Substitutions in a minibinder against a DUF306 domain-containing protein

A phenylalanine on a β-strand presents its ring at this site on a DUF306 domain-containing protein from Bacteroidota, among other hydrophobic residues, acidic side chains and a loop lysine. A 65-residue minibinder meets the site with its first strand and its helix. All structures here are computed, as is every verdict on whether binding strengthens, weakens or holds.

Target sequence: MINRFLLIFALVTFFCCQKEDFQNNLAETILGNWNIEEGGNFFFEKDSFSASLGCNTFFGEIKITDETINFYLIASTKIGCNDQLRQLEEQFVLLLENSTLIFNIDENLAKLYNSERELIFTLYRK

Starting binder: DEVVVEFEFTNGIEVVVRRRGKLYEIVLSRDGKELFKVRFYIEPGSDREYWEAVRRALRRYLRRQ

Computed backbone of the complex, before any changes:
């Protein structure tokens, strides 16, 4: 009787752990290095990010919840860039500042949308 | 003193990291007014490591608020 209860308890515990791993891994799927389709890169960690479009490096605080990324406290280096890169960097900040992006990942492809369901970034895993 | 890196936050906080010999100093400011300062001796090897040091300094500043 005791052995039967221990076996059933162990099986239930093992099964629950496996389900939580599958369900809780969604936020982890965005972590790591990504190339931006139009040029540049993102690096995502649990609570911060970095990015570059070829001139300055951007850094910031983020919060990843399920398939959503909230961006906070964005900073950049202050390197002088040509006019084209400066404009791209300004637009990049406007897209991220105080924003929420929703990501959809299929293996090595990530698509990031704004709250209005507009596609903002297409990313390829490095 | 040598300025080794500068960051600018979108919330208006500016960061200057200065080096004097082996001493590094992070200064947080807004509108030219110093908000917070920390010093350390371990040389960062990349912009990412500078960011991590700045991030720790910002967290210490915000905890005092």

The binder's first strand pairs with the target backbone at Ile74 and Ser76. Both that strand and the helix touch the target's Phe59, and the helix also faces the target's Glu45, Asp47 and Glu61. Each mutant carries one binder substitution and is compared with the best design so far.

1. R55T replaces a helix arginine that forms salt bridges with the target's Asp47 and Glu61 and hydrogen-bonds to the Asp47 backbone. The substitution is expected to hurt badly. The mutant has no reliable bound position, probably because threonine lacks both the reach and the charge to engage these acids.

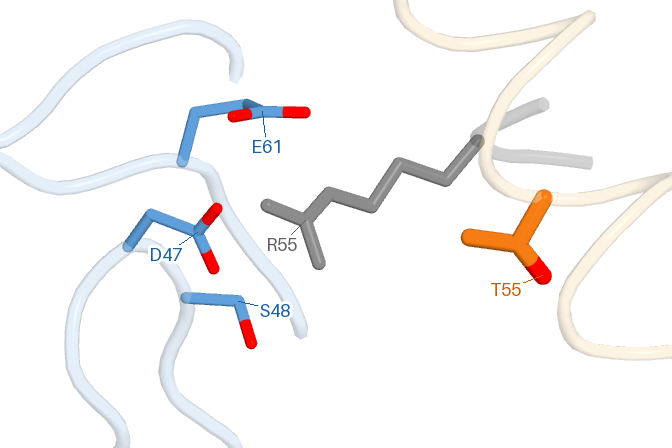
R55T, overlaid on the earlier pose, with the old side chain gray, the new one orange and the target's Asp47, Ser48 and Glu61 blue. In every panel, a dashed line is a polar contact in that particular model; some don't hold up in repeat predictions, and the text doesn't count them.

2. E43K reverses the charge of a binder loop residue with no stable target contact. This is expected to help, and the mutant becomes the best design so far. Lys43 makes no stable contact either, but the binder's Trp51 gains a hydrogen bond to the target's Ser48, while Arg55 stops packing against the target's Asp47. A more positive binder may suit the acidic patch, though direct contacts do not explain the gain.

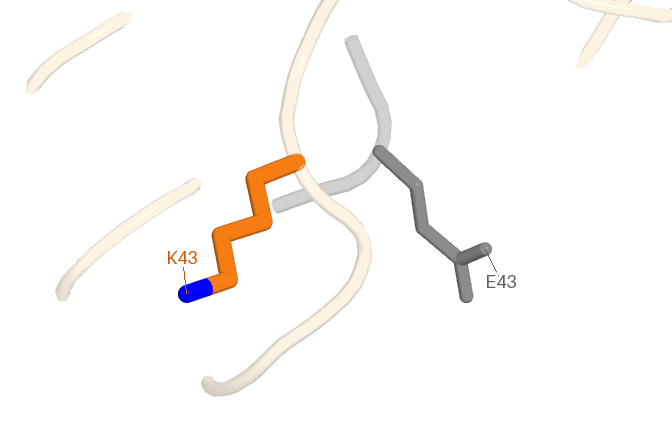
E43K, with the old binder overlaid on the new pose and no target residue near enough to show.

3. E6Y puts an aromatic ring in place of a first-strand glutamate that rests against the target's Lys78. The prediction is that it hurts greatly. Tyr6 still touches the lysine, but the binder's Trp51 loses its bond to the target's Ser48. Removing a negative charge beside Lys78 is a plausible cause.

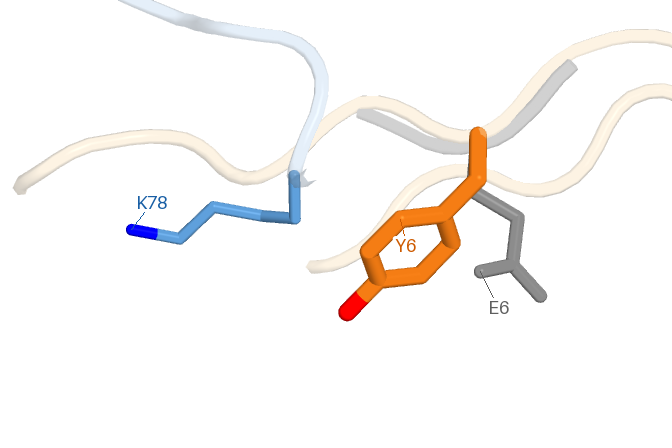
E6Y beside the target's Lys78.

4. E8P alters a binder residue that touches the target's Lys78 and shares a backbone hydrogen bond with its Ser76. It is expected to hurt severely, and no dependable complex emerges. Proline has no amide hydrogen and constrains the backbone, so it likely disrupts the pairing of the strands.

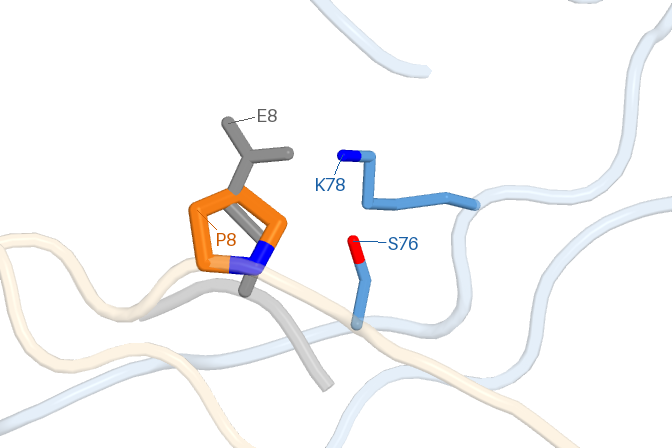
E8P with the target's Ser76 and Lys78.

5. F36K changes a phenylalanine in the binder's fourth strand that has no lasting target contact. Predicted binding is hurt considerably. Lys36 also stays off the target. Elsewhere, the binder's Thr10 and Glu14 gain bonds to the target's Glu97 and Lys78, respectively, while Trp51 and Arg55 lose hydrogen bonds. The phenylalanine may support the binder's own fold, but the contacts leave the cause open.

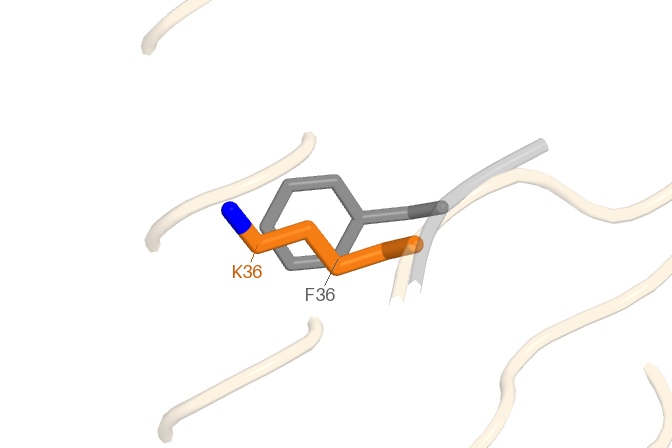
F36K, with no target residue within drawing range.

6. R55M swaps the arginine that bridges to the target's Asp47 and Glu61 for a long, uncharged side chain. This should hurt heavily, by prediction. Met55 leans on Glu61 but makes neither the salt bridges nor the backbone hydrogen bond, and the binder's Trp51 trades its bond to the target's Ser48 for contact with Ala75. Taken with the threonine mutant, this suggests that length is insufficient without arginine's charged, hydrogen-bonding tip.

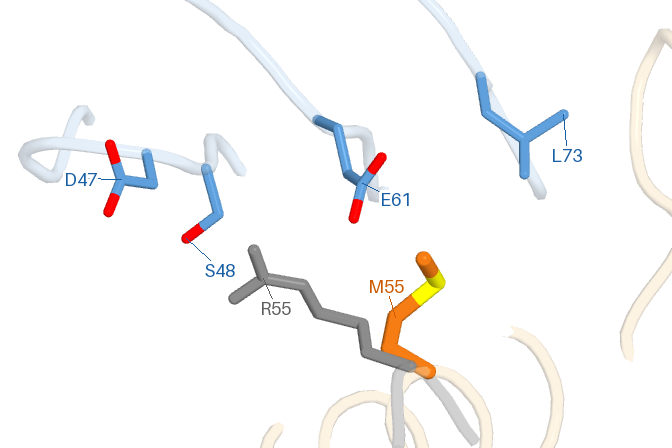
R55M among the target's Asp47, Ser48, Glu61 and Leu73.

7. E6Q exchanges the glutamate lying against the target's Lys78 for its neutral amide. It is expected to hurt, though less than tyrosine does. Gln6 keeps the lysine contact, and the bond from the binder's Trp51 to the target's Ser48 again disappears. Since glutamine nearly preserves the shape, the negative charge is probably what matters.

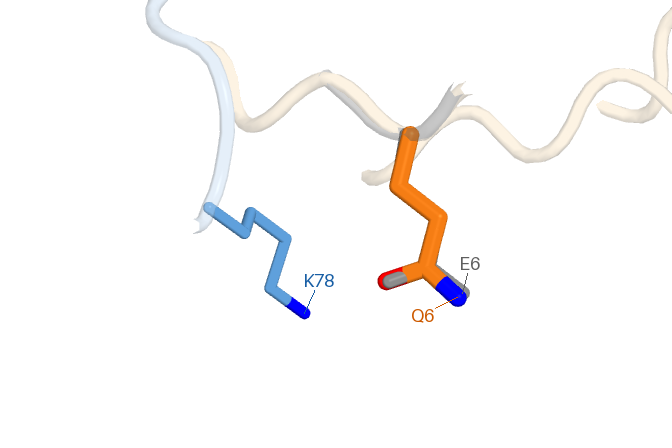
E6Q next to the target's Lys78.

8. R48W replaces a helix arginine that touches the target's Phe43 and Phe59 and forms a salt bridge with its Glu45. The substitution is expected to help and is carried forward alongside E43K. Trp48 spreads over the target's Phe43, Glu45, Ser48, Phe49, Ser50 and Phe59. The binder's Phe9 gains contact with the target's Ile74, and its Trp51 and Arg55 engage Ser48 further, although the binder's Asp47 eases away from Phe59. Covering this partly aromatic surface seems worth more than the salt bridge.

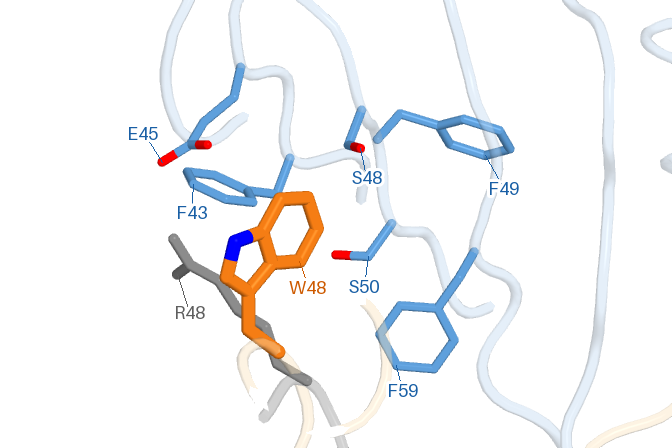
R48W with the target's Phe43, Glu45, Ser48, Phe49, Ser50 and Phe59.

9. D47P changes the binder's own Asp47, a helix residue that now only grazes the target's Phe59. Here the computed effect is to hurt binding. Pro47 does settle against Phe59, but the contacts just gained by the binder's Phe9, Trp51 and Arg55 vanish. Proline may shift the helix enough to outweigh the local gain.

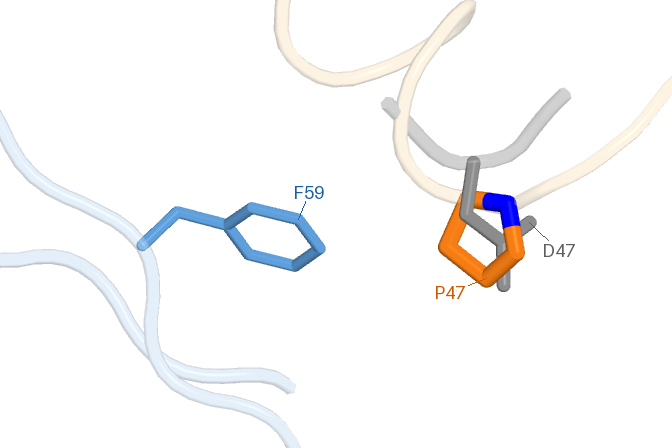
D47P near the target's Phe59.

10. F9E places an acid where a binder phenylalanine lies against the target's Leu73, Ile74 and Ala75. A large loss of binding is expected, with no convincing bound arrangement. This hydrophobic stretch probably offers nothing to compensate for burying a charge.

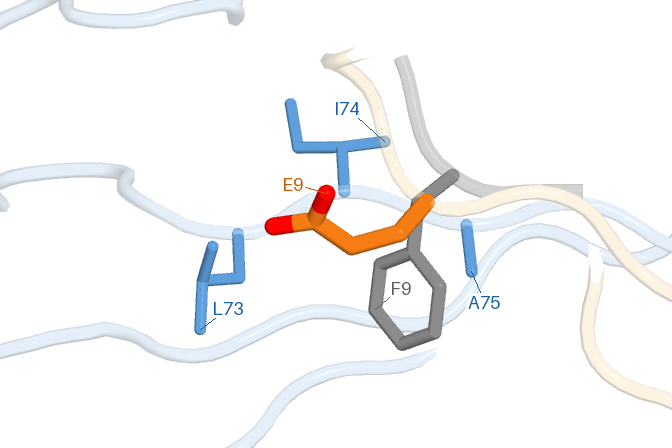
F9E, overlaid on the earlier pose, with the target's Leu73, Ile74 and Ala75.

11. L62R replaces a helix leucine that just brushes the target's Leu73. It is expected to make little difference, so the leucine stays. Arg62 forms a salt bridge with the target's Glu61, and the binder's Asp47 returns to Phe59. However, the binder's Phe9 loses contact with Ile74, Trp51 stops packing against Ser48, and Arg55 loses its backbone hydrogen bond. The gains and losses may simply cancel.

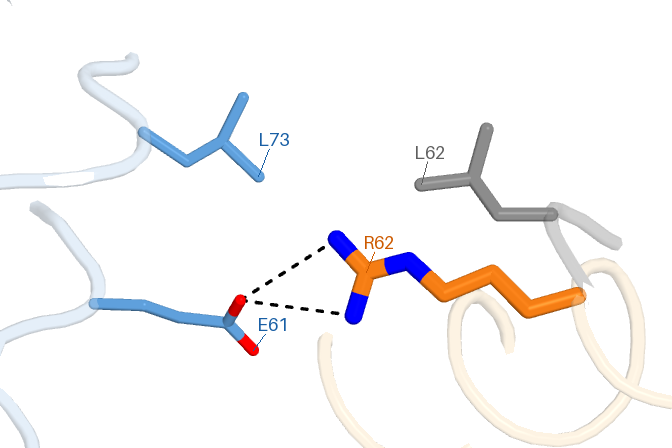
L62R with the target's Glu61 and Leu73.

12. F7W enlarges a first-strand aromatic residue that sits against the target's Phe59 and Thr77. The larger ring is expected to help, and it joins E43K and R48W in the best design so far. Trp7 keeps both contacts and also reaches the target's Ser76. The binder's Glu6 forms a salt bridge with Lys78 and its Asp47 regains Phe59, while its Thr10 stops packing against Glu97. The indole likely fills the space beside the paired strands more completely.

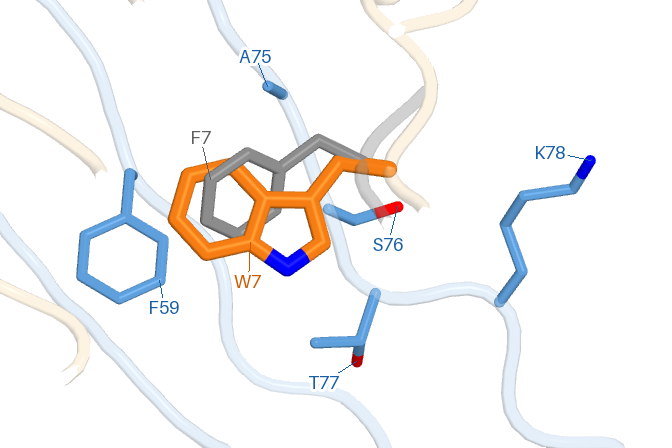
F7W among the target's Phe59, Ala75, Ser76, Thr77 and Lys78.

13. F9Y adds a hydroxyl to the binder ring that contacts the target's Leu73, Ile74 and Ala75. This is expected to hurt sharply. Tyr9 loses Ile74, the binder's Trp48 loses the target's Phe43 and Ser50, and the binder's Asp47 leaves Phe59. As with glutamate, a polar group seems poorly accommodated here, and the extra bulk may also displace the helix.

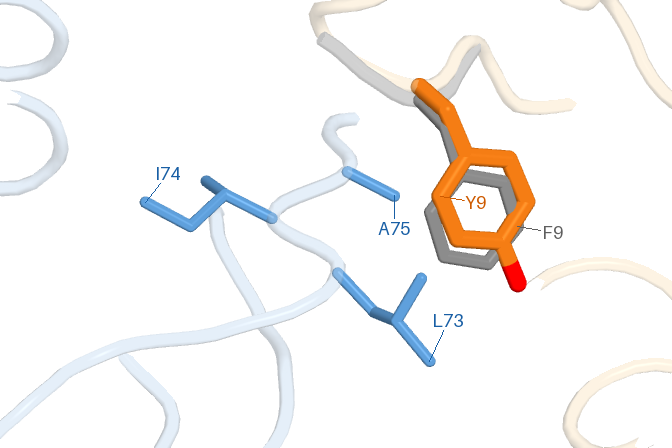
F9Y beside the target's Leu73, Ile74 and Ala75.

14. D1S alters the binder's first residue, which makes no persistent target contact. Predicted binding stays about level, and the substitution is not kept. Ser1 is likewise clear of the target and other contacts are unchanged, as might be expected at a chain end outside the interface.

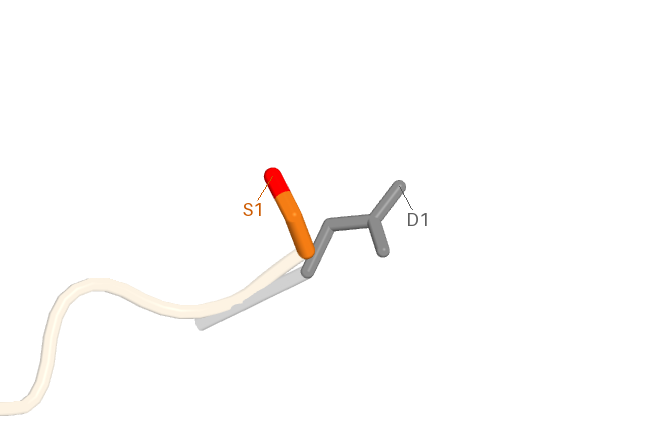
D1S, with no target residue close enough to appear.

15. W48K puts a lysine in place of the binder tryptophan that covers the target surface from Phe43 to Phe59. The modelled result is that it hurts substantially. Lys48 forms a salt bridge with the target's Glu45 but gives up the rest of that surface, and the binder's Trp51 loses its hydrogen bond to Ser48. Both arginine and lysine pair with Glu45 yet trail tryptophan, which points to broad packing as the main need.

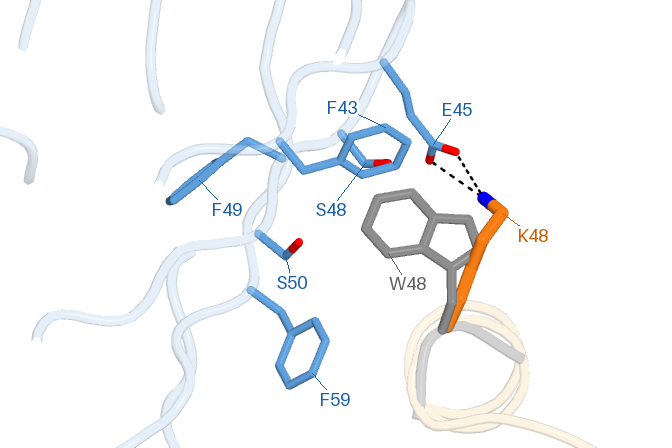
W48K with the target's Phe43, Glu45, Ser48, Phe49, Ser50 and Phe59.

16. V5Q makes a first-strand residue polar at a position without steady target contact. It is expected neither to help nor to hurt appreciably, and valine remains. Gln5 does not engage the target either. The binder's Thr10 and Asn11 gain contacts while its Phe9, Asp47 and Leu58 lose some, apparently an even exchange.

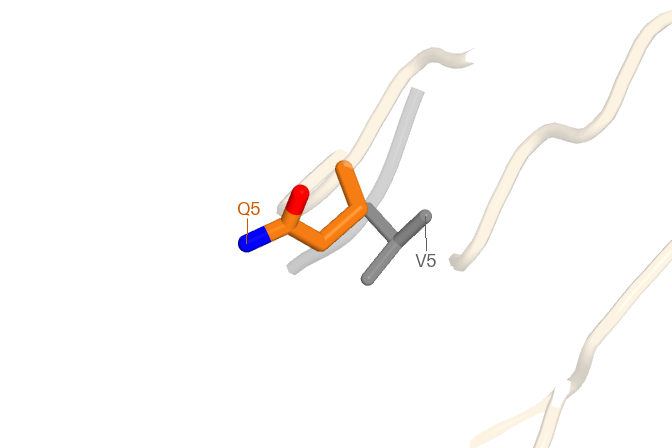
V5Q, with no target residue near enough to draw.

The best design overall is mutant 12, which combines E43K, R48W and F7W. It is predicted to bind far better than the starting binder, and its interface is modelled with confidence.

Final binder: DEVVVEWEFTNGIEVVVRRRGKLYEIVLSRDGKELFKVRFYIKPGSDWEYWEAVRRALRRYLRRQ

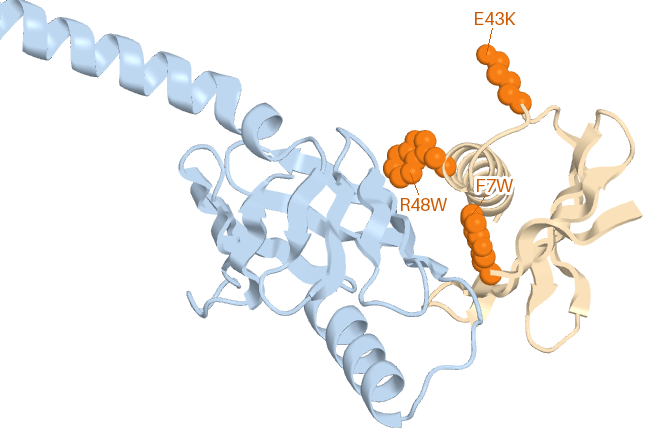
The final complex, with the target pale blue, the binder pale orange and the side chains that differ from the start as orange spheres.

For this target, the predictions favor large aromatic side chains around its Phe59. Tryptophan is preferred at binder positions 7 and 48, with Trp51 also resting on Phe59 and hydrogen-bonding to the target's Ser48. Position 9 is best left as phenylalanine against the target's Leu73 to Ala75, where even tyrosine is costly. Binder residues 8 and 10 should keep their backbone pairing with the target's Ser76 and Ile74, which argues against proline at 8.

Charges are favored in particular places: arginine at binder position 55 for the target's Asp47 and Glu61, glutamate at 6 for its Lys78, and lysine rather than glutamate at 43, outside the direct interface. The predictions discourage trading aromatic packing for a salt bridge at 48, placing proline at 47, or assuming that a residue away from the target, such as the binder's Phe36, is free to change.